Mutations in a nanobody designed against a Rieske domain-containing protein

The target was a Rieske domain-containing protein from Gammaproteobacteria, possibly one domain of a longer chain. The binding site combined a helical segment bearing Leu9 and Asp10, strands bearing Arg35 to Tyr37, Ala90, Tyr91 and Ile96, and loop residues including Gly34, Glu72, Val89 and Ser94. All structures and binding effects were computational predictions, and none was measured experimentally.

Target sequence: MAFHGLIRLDQLYDGYRGVFRIGREEILLLQQEGRVYLLDNRCPHQGFPLDRGTLRGERLICPRHGFAFHIERGDCFQASSCSLRIWSVAYQGSVIGVEF

Starting nanobody sequence: QVQLQESGGGLVQAGGSLRLSCAASAALRRFVAMGWYRQAPGKERAAAAAANNDGSTFAADSVKGRFTISRDNAKNTVYLQMNSLKPEDTAVYYCAAIKLRRGLHFYWGQGTQVTVSS

Here is the predicted structure of the unmutated complex.
């Protein structure tokens, strides 16, 4: 496993939303209510970028078709066959990242 | 549940010093970092300084050389020494504890007001 740094701790704030490309992965970083989440940025239906979606509480809503995903678990509220990959957050030397 | 208790805020003249303390209800080694964030009127809460579990420290550019963060693991306490204070340092200062558990979780104190008069 290798550490991939995304952002420094001092660049984050509640409401932060950023998209990072690591290899072929497009990862959405969200900070809400003192928690940082890493998710696939592509909606599994048609690949619409989820950083353009609406965040209401724990739900990230794709604007294309209105499908909602749990930001911690990745499961779809509307369908059990639909989910987002959730990435494990890593932390090293004041840098937030991912390991894979 | 983690509880954080800040102390040491107050009113100080420009050029003065304050020392903030934050006592945690849990051992500091359980967190990847402890630190201080501040929120000035009309601005977002932003990191001022942090002490990582590995012993490294961070300070925002605006406070480098003036603010020093330290930790006392035996007392479960983190300190922020603030020297050469400026009116721009006026803010509510929040102690933060950062835990890594599937995601990155911030625990906050209630905040302490620091006011620097010109």
């Amino acid at each position: 496993m290798a550490f991939h740094g995304l952002i420094r701790l001092d660049q984050l704030y509640d409401g932060y939303r950023g998209v990072f490309r690591i290899g072929r992965e497009e990862i959405l970083l969200l900070q809400q209510e003192g928690r940082v989440y890493l998710l696939d940025n592509r909606c599994p239906h048609q690949g619409f970028p989820l950083d353009r979606g609406t965040l209401r509480g724990e739900r990230l809503i794709c604007p294309r078709h209105g499908f909602a995903f749990h930001i911690e678990r990745g499961d779809c509220f509307q369908a059990s066959s639909c989910s987002l990959r959730i990435w494990s957050v890593a932390y090293q030397g004041s840098v937030i990242g991912v390991e894979f | 549940q983690v509880q954080l208790q800040e102390s040491g805020g107050g009113l100080v003249q420009a050029g003065g010093s304050l020392r903030l303390s934050c006592a945690a209800s849990a051992a500091l080694r359980r967190f990847v970092a402890m630190g201080w964030y501040r929120q000035a009127p009309g601005k977002e809460r932003a990191a001022a300084a942090a002490a990582n579990n590995d012993g490294s420290t961070f300070a925002a550019d605006s406070v480098k050389g003036r603010f020093t963060i330290s930790r006392d693991n035996a007392k479960n306490t983190v300190y922020l020494q603030m020297n050469s204070l400026k009116p721009e340092d006026t803010a509510v200062y929040y102690c933060a504890a950062i835990k890594l558990r599937r995601g990155l979780h911030f625990y906050w104190g209630q905040g302490t007001q620091v006011t620097v008069s010109s």

Residues were numbered sequentially along each chain, without an antibody numbering scheme. Each mutant was built on and compared with the incumbent, the best design up to that point. All mutations were in the nanobody.

The first mutant, Phe58Glu, replaced a CDR2 ring that rested against target Asp10. It was predicted to diminish binding, and no reliable complex was obtained. A carboxylate beside Asp10 would plausibly be repelled while also giving up the packing surface of the ring.

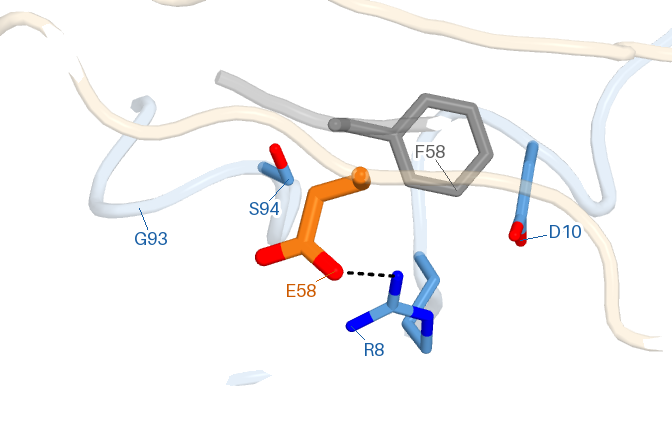
Phe58Glu with target Arg8, Asp10, Gly93 and Ser94, showing the old side chain in gray, the new one in orange and target residues in blue. Throughout, dashed lines are the polar contacts of just the one model drawn; a bond that most other predictions lack is treated as absent in the text.

Gly103Tyr added a side chain in CDR3, where glycine only grazed target Val36 and Val89. The prediction was a large boost in binding, and this mutant became the incumbent. The tyrosine lay against target Arg35, Tyr37 and Glu72, while nanobody Arg102 gained packing on target Ile86 and a hydrogen bond to its backbone. The side chain probably covered a surface that glycine had left vacant, and may have steadied the loop.

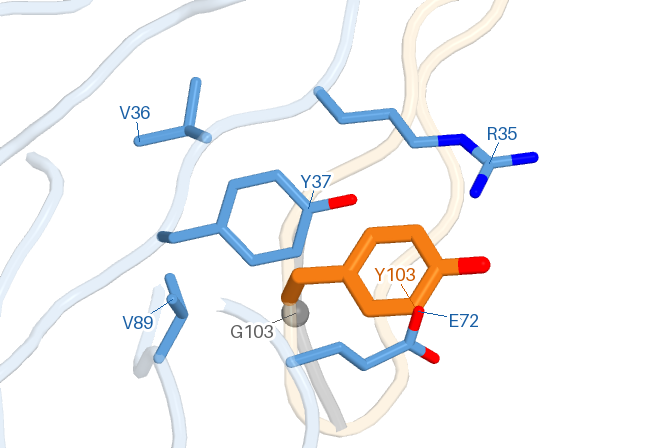
Gly103Tyr with target Arg35, Val36, Tyr37, Glu72 and Val89.

Tyr103Glu/Leu104Asn altered that tyrosine and its neighbor. Leu104 had formed a backbone hydrogen bond with target Val36 and packed against Val36, Val89, Tyr91 and Ile96. Together the mutations were predicted to diminish binding greatly, leaving the binding mode uncertain. Asparagine in a nonpolar patch and glutamate near target Glu72 were both plausible liabilities, but their effects could not be separated.

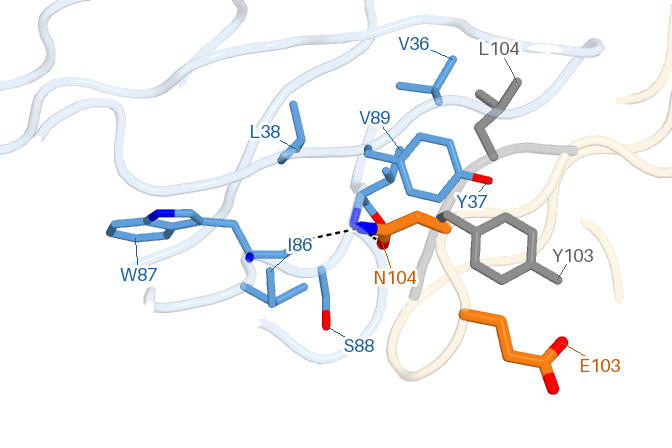
Tyr103Glu/Leu104Asn with target Val36, Tyr37, Ile86 and Val89 among the surrounding residues.

Arg102Ile/Phe106Thr also lay in CDR3. Besides its contacts with target Ile86, Arg102 had made a backbone hydrogen bond with Val89; Phe106 had packed on target Leu9 and Gly34 and bonded to the Gly34 backbone. Predicted binding was severely diminished, and the nanobody could not be placed with confidence. Loss of the arginine's reach, the phenylalanine's nonpolar surface, or both could have been responsible.

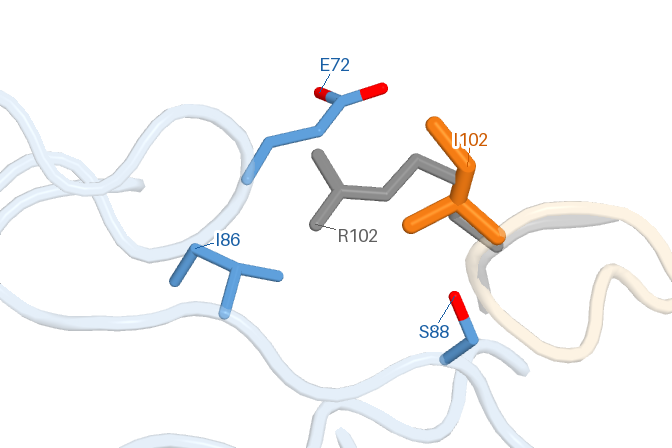
Arg102Ile with target Glu72, Ile86 and Ser88.

Asn52Lys/Leu100Lys introduced lysines into CDR2 and CDR3. Asn52 had hydrogen-bonded to target Tyr91 and Ser94 and packed against Tyr91 and Gly93, while Leu100 had rested on target Val89. This pair was predicted to diminish binding sharply and yielded no trustworthy complex. Long, charged side chains may have suited neither the compact polar site nor the valine surface, although either lysine alone might have been enough.

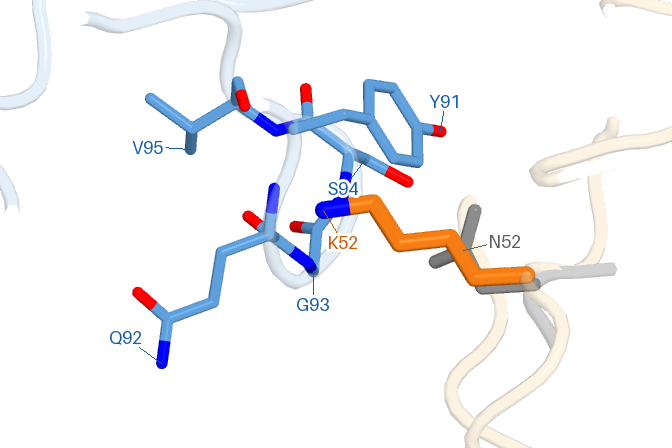
Asn52Lys, overlaid on the earlier design's pose, with target Tyr91, Gly93 and Ser94.

In Ile98Leu/Tyr103Ile, the outgoing CDR3 isoleucine had touched target Leu9, and the tyrosine had covered target Arg35, Tyr37 and Glu72. The combination was predicted to boost binding and replaced the incumbent. Leu98 reached Tyr91 as well as Leu9, Ile103 kept the tyrosine's partners, and nanobody Leu104 lost contact with target Val89 and Tyr91. An aromatic ring was evidently dispensable at position 103, but this mutant alone could not attribute the gain to either mutation.

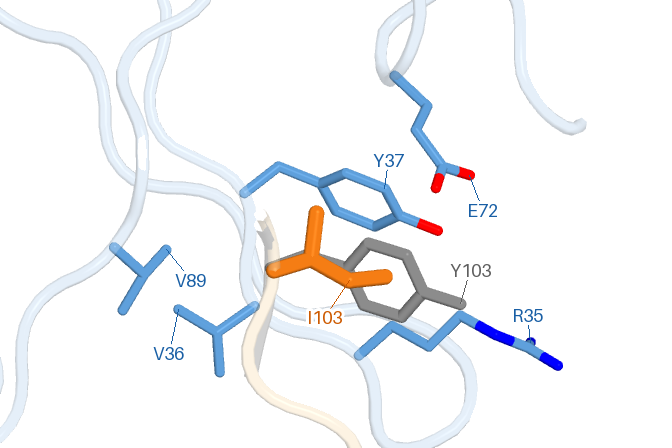
Tyr103Ile with target Arg35, Val36, Tyr37, Glu72 and Val89.

Ile103Pro changed the same position again, where isoleucine now lay on target Arg35, Tyr37 and Glu72. A steep drop in binding was predicted. Proline retained those partners and nanobody Leu104 regained target Val89, but nanobody Arg102 lost its backbone hydrogen bond with Val89, and Asn52 no longer touched target Gly93. The constrained proline backbone probably distorted a stretch of CDR3 that bound through its main chain.

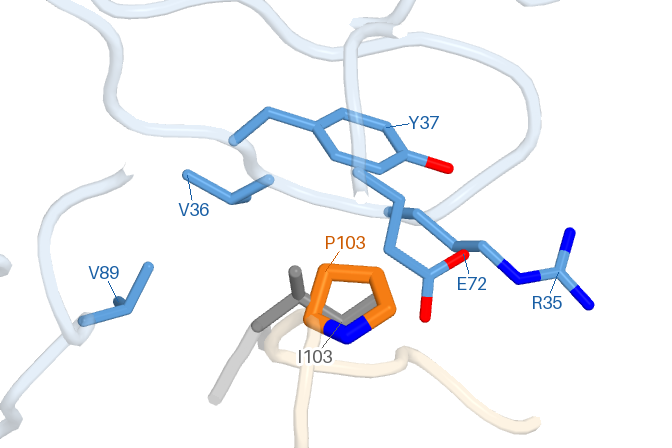
Ile103Pro with target Arg35, Val36, Tyr37, Glu72 and Val89.

Asp54Asn/Leu98Ile neutralized a CDR2 aspartate that only brushed target Gly93 and replaced the leucine spanning target Leu9 and Tyr91. The mutant was predicted to diminish binding. Asn54 made no persistent contact, and Ile98 touched only Leu9. Nanobody Asn52 lost target Gly93, whereas Leu104 recovered target Val89. A small shift in CDR2 or reduced packing at position 98 could each have contributed.

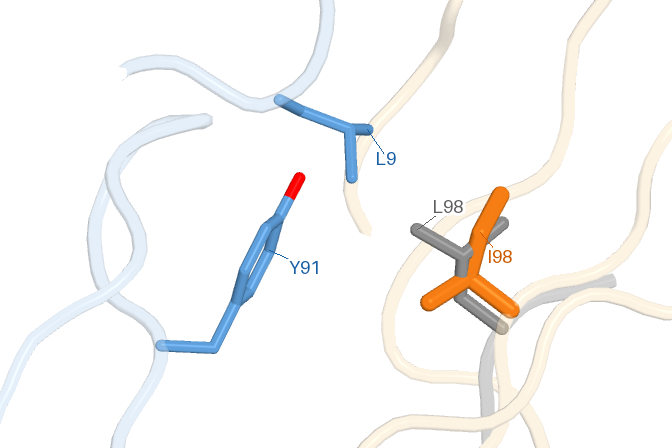
Leu98Ile with target Leu9 and Tyr91.

Phe106Ile exchanged the ring that packed on target Leu9 and Gly34 for a smaller, branched side chain. It was predicted to boost binding and was carried forward as the incumbent. Ile106 kept the packing and backbone hydrogen bond at Gly34 but did not reach Leu9. New contacts arose in the nanobody framework, with Glu44 on target Tyr13, Ala47 on Leu9 and Ala60 on Asp10. Removing bulk may have let the framework settle closer to the target helix.

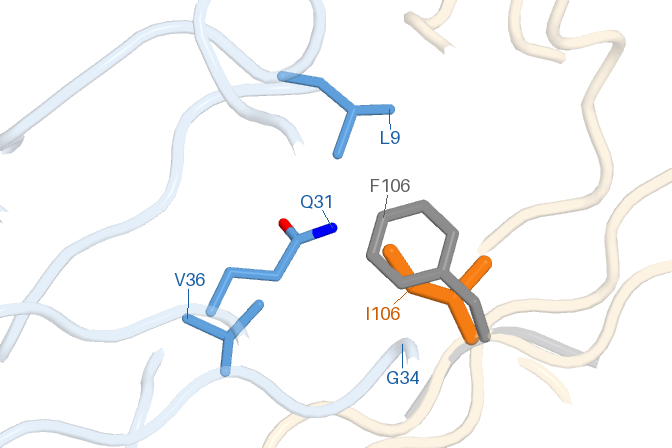
Phe106Ile with target Leu9, Gln31, Gly34 and Val36.

Asn52Glu lengthened and charged the residue that bonded to target Tyr91 and Ser94 and touched Gly93. Predicted binding was essentially unchanged, so the incumbent was retained. Glutamate preserved hydrogen bonds to both partners and added a bond to the Ser94 backbone, but lost the Gly93 contact. The cost of partly burying a charge may have offset the extra bond.

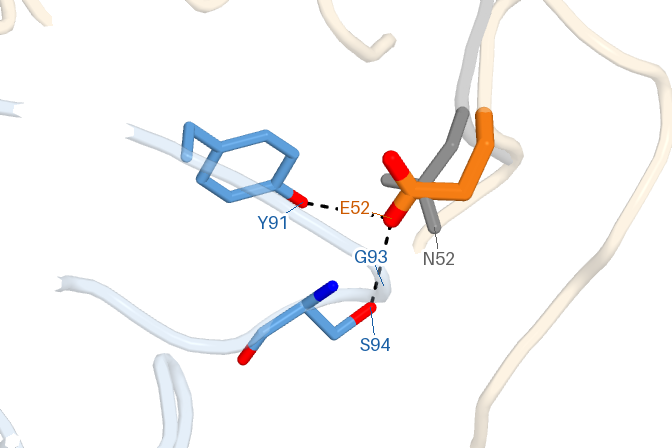
Asn52Glu with target Tyr91, Gly93 and Ser94.

Ile106Thr placed a hydroxyl in the side chain that lay against target Gly34. This was predicted to diminish binding. Threonine kept the existing contacts and even formed a further hydrogen bond to the Gly34 backbone. That bond probably did not repay the loss of nonpolar surface and the cost of removing water from the hydroxyl.

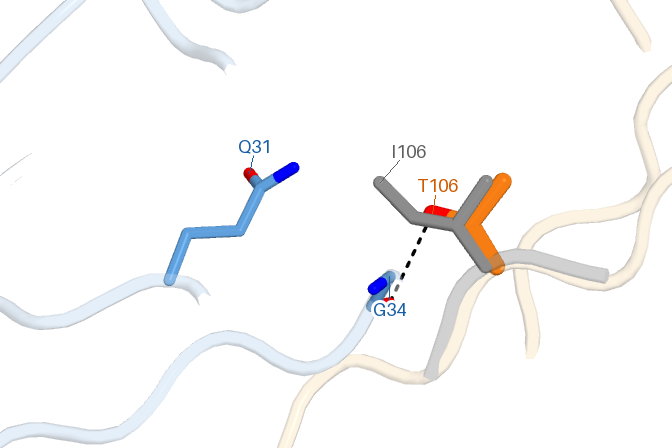
Ile106Thr with target Gln31 and Gly34.

Ile106Val shortened the same isoleucine on target Gly34 by one carbon. No appreciable change in binding was predicted, and isoleucine remained. Valine maintained both the packing and the backbone hydrogen bond. Because valine and threonine are similar in shape, the comparison suggested that polarity, more than reduced size, had disadvantaged threonine.

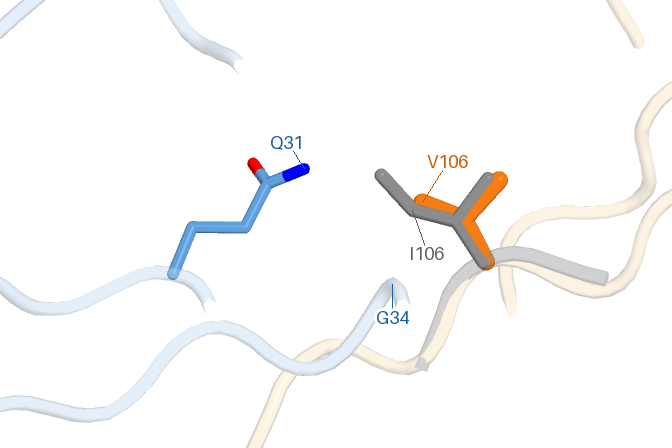
Ile106Val with target Gln31 and Gly34.

Leu98Ile was next made alone, replacing the leucine that touched target Leu9 and Tyr91. It was predicted to leave binding about the same and was not adopted. Ile98 contacted only Leu9, but nanobody Leu104 picked up target Val89, Tyr91 and Ile96, apparently compensating. This tolerance hinted that Tyr103Ile had driven the earlier gain and Asp54Asn the earlier loss, although both had been tested with phenylalanine still at position 106.

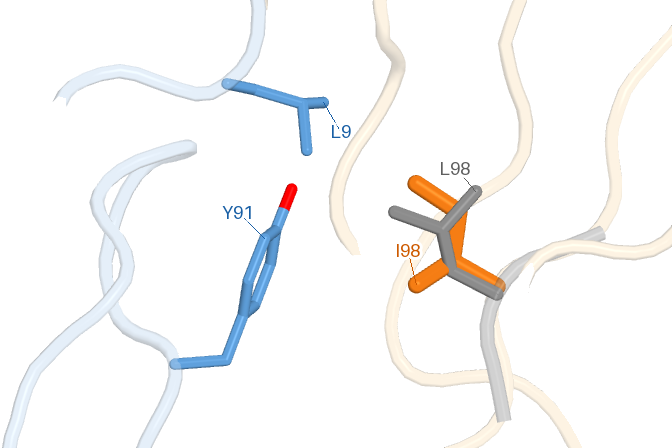
Leu98Ile with target Leu9 and Tyr91.

Ala33Pro/Ile103Leu changed a CDR1 alanine resting on target Tyr91 along with the isoleucine on target Arg35, Tyr37 and Glu72. Binding was predicted to be greatly diminished. Both new residues kept their predecessors' partners, yet nanobody Asn52 lost its hydrogen bond to target Ser94 and its contact with Gly93. Proline might have disturbed the adjacent CDR2, or leucine might have fitted less well; neither was tested alone.

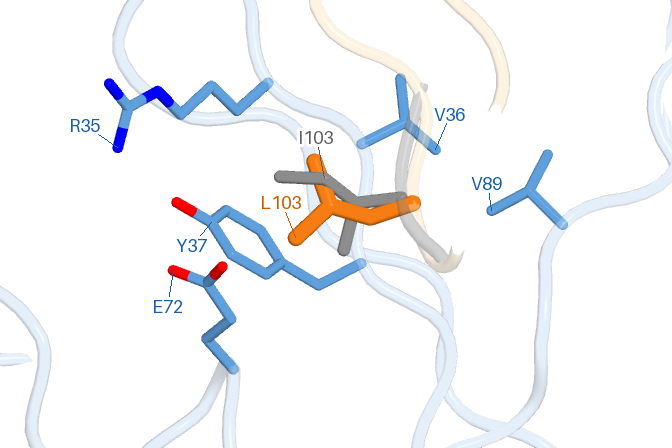
Ile103Leu with target Arg35, Val36, Tyr37, Glu72 and Val89.

Asn52Thr put a shorter, branched side chain in place of the amide bonded to target Tyr91 and Ser94. The mutation was predicted to diminish binding substantially. Threonine made only marginal contact with Tyr91, and nanobody Ala47 lost target Leu9 while Phe58 and Ala60 lost Asp10. It probably could not reach the partners available to asparagine and glutamate, loosening this whole side of the interface.

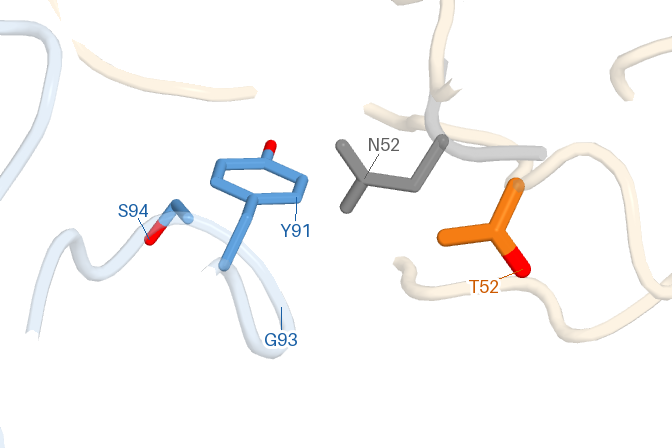
Asn52Thr with target Tyr91, Gly93 and Ser94.

Phe58Tyr added a hydroxyl to the ring that by then packed on target Asp10 and Ser94. Its predicted effect on binding was negligible, and phenylalanine was kept. Tyrosine preserved the packing and formed a hydrogen bond to Asp10, which may merely have replaced bonds to water.

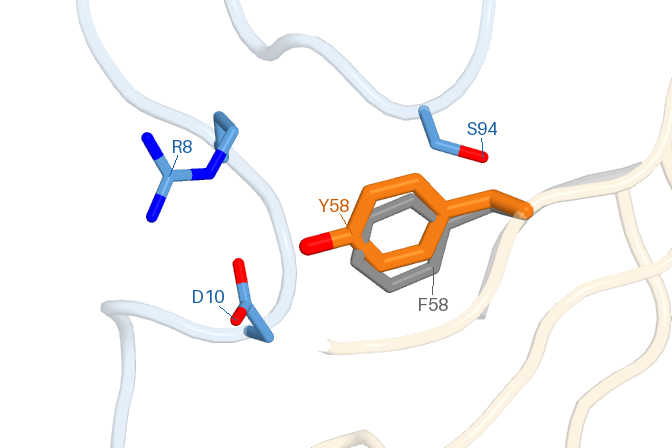
Phe58Tyr with target Arg8, Asp10 and Ser94.

The best design overall was the incumbent established by Phe106Ile. It differed from the start by Ile98Leu/Gly103Ile/Phe106Ile, had a confidently modelled interface and was predicted to bind far better.

Final nanobody sequence: QVQLQESGGGLVQAGGSLRLSCAASAALRRFVAMGWYRQAPGKERAAAAAANNDGSTFAADSVKGRFTISRDNAKNTVYLQMNSLKPEDTAVYYCAALKLRRILHIYWGQGTQVTVSS

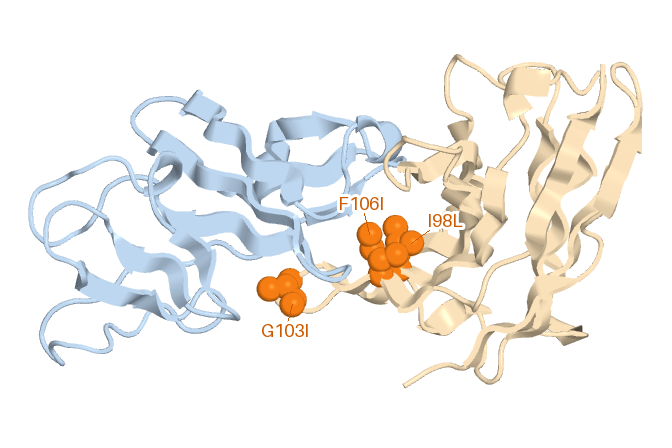
The final complex, with the target in pale blue, the nanobody in pale orange and side chains that differ from the start as orange spheres.

Overall, the predictions favored a CDR3 able to form backbone hydrogen bonds with target Gly34, Val36 and Val89 through nanobody positions 106, 104 and 102. Position 103 needed a substantial side chain, isoleucine or tyrosine, against target Arg35, Tyr37 and Glu72. Position 106 was best filled by a compact, nonpolar isoleucine or valine at target Gly34, and position 98 accepted leucine or isoleucine at target Leu9. In CDR2, the predictions favored asparagine or glutamate at position 52, able to reach target Tyr91 and Ser94, and an aromatic ring at position 58 against target Asp10.

The substitutions to avoid, according to the predictions, were glutamate at position 58, threonine at 52 or 106, and proline at 103, where the original glycine was also a poor choice. Keeping nanobody Ala33, Asp54, Leu100, Arg102 and Leu104 appeared prudent, although each was changed only alongside another residue. Added hydrogen bonds at positions 52, 58 and 106 brought no predicted benefit, whereas the gains came with well-fitted, largely nonpolar side chains in CDR3.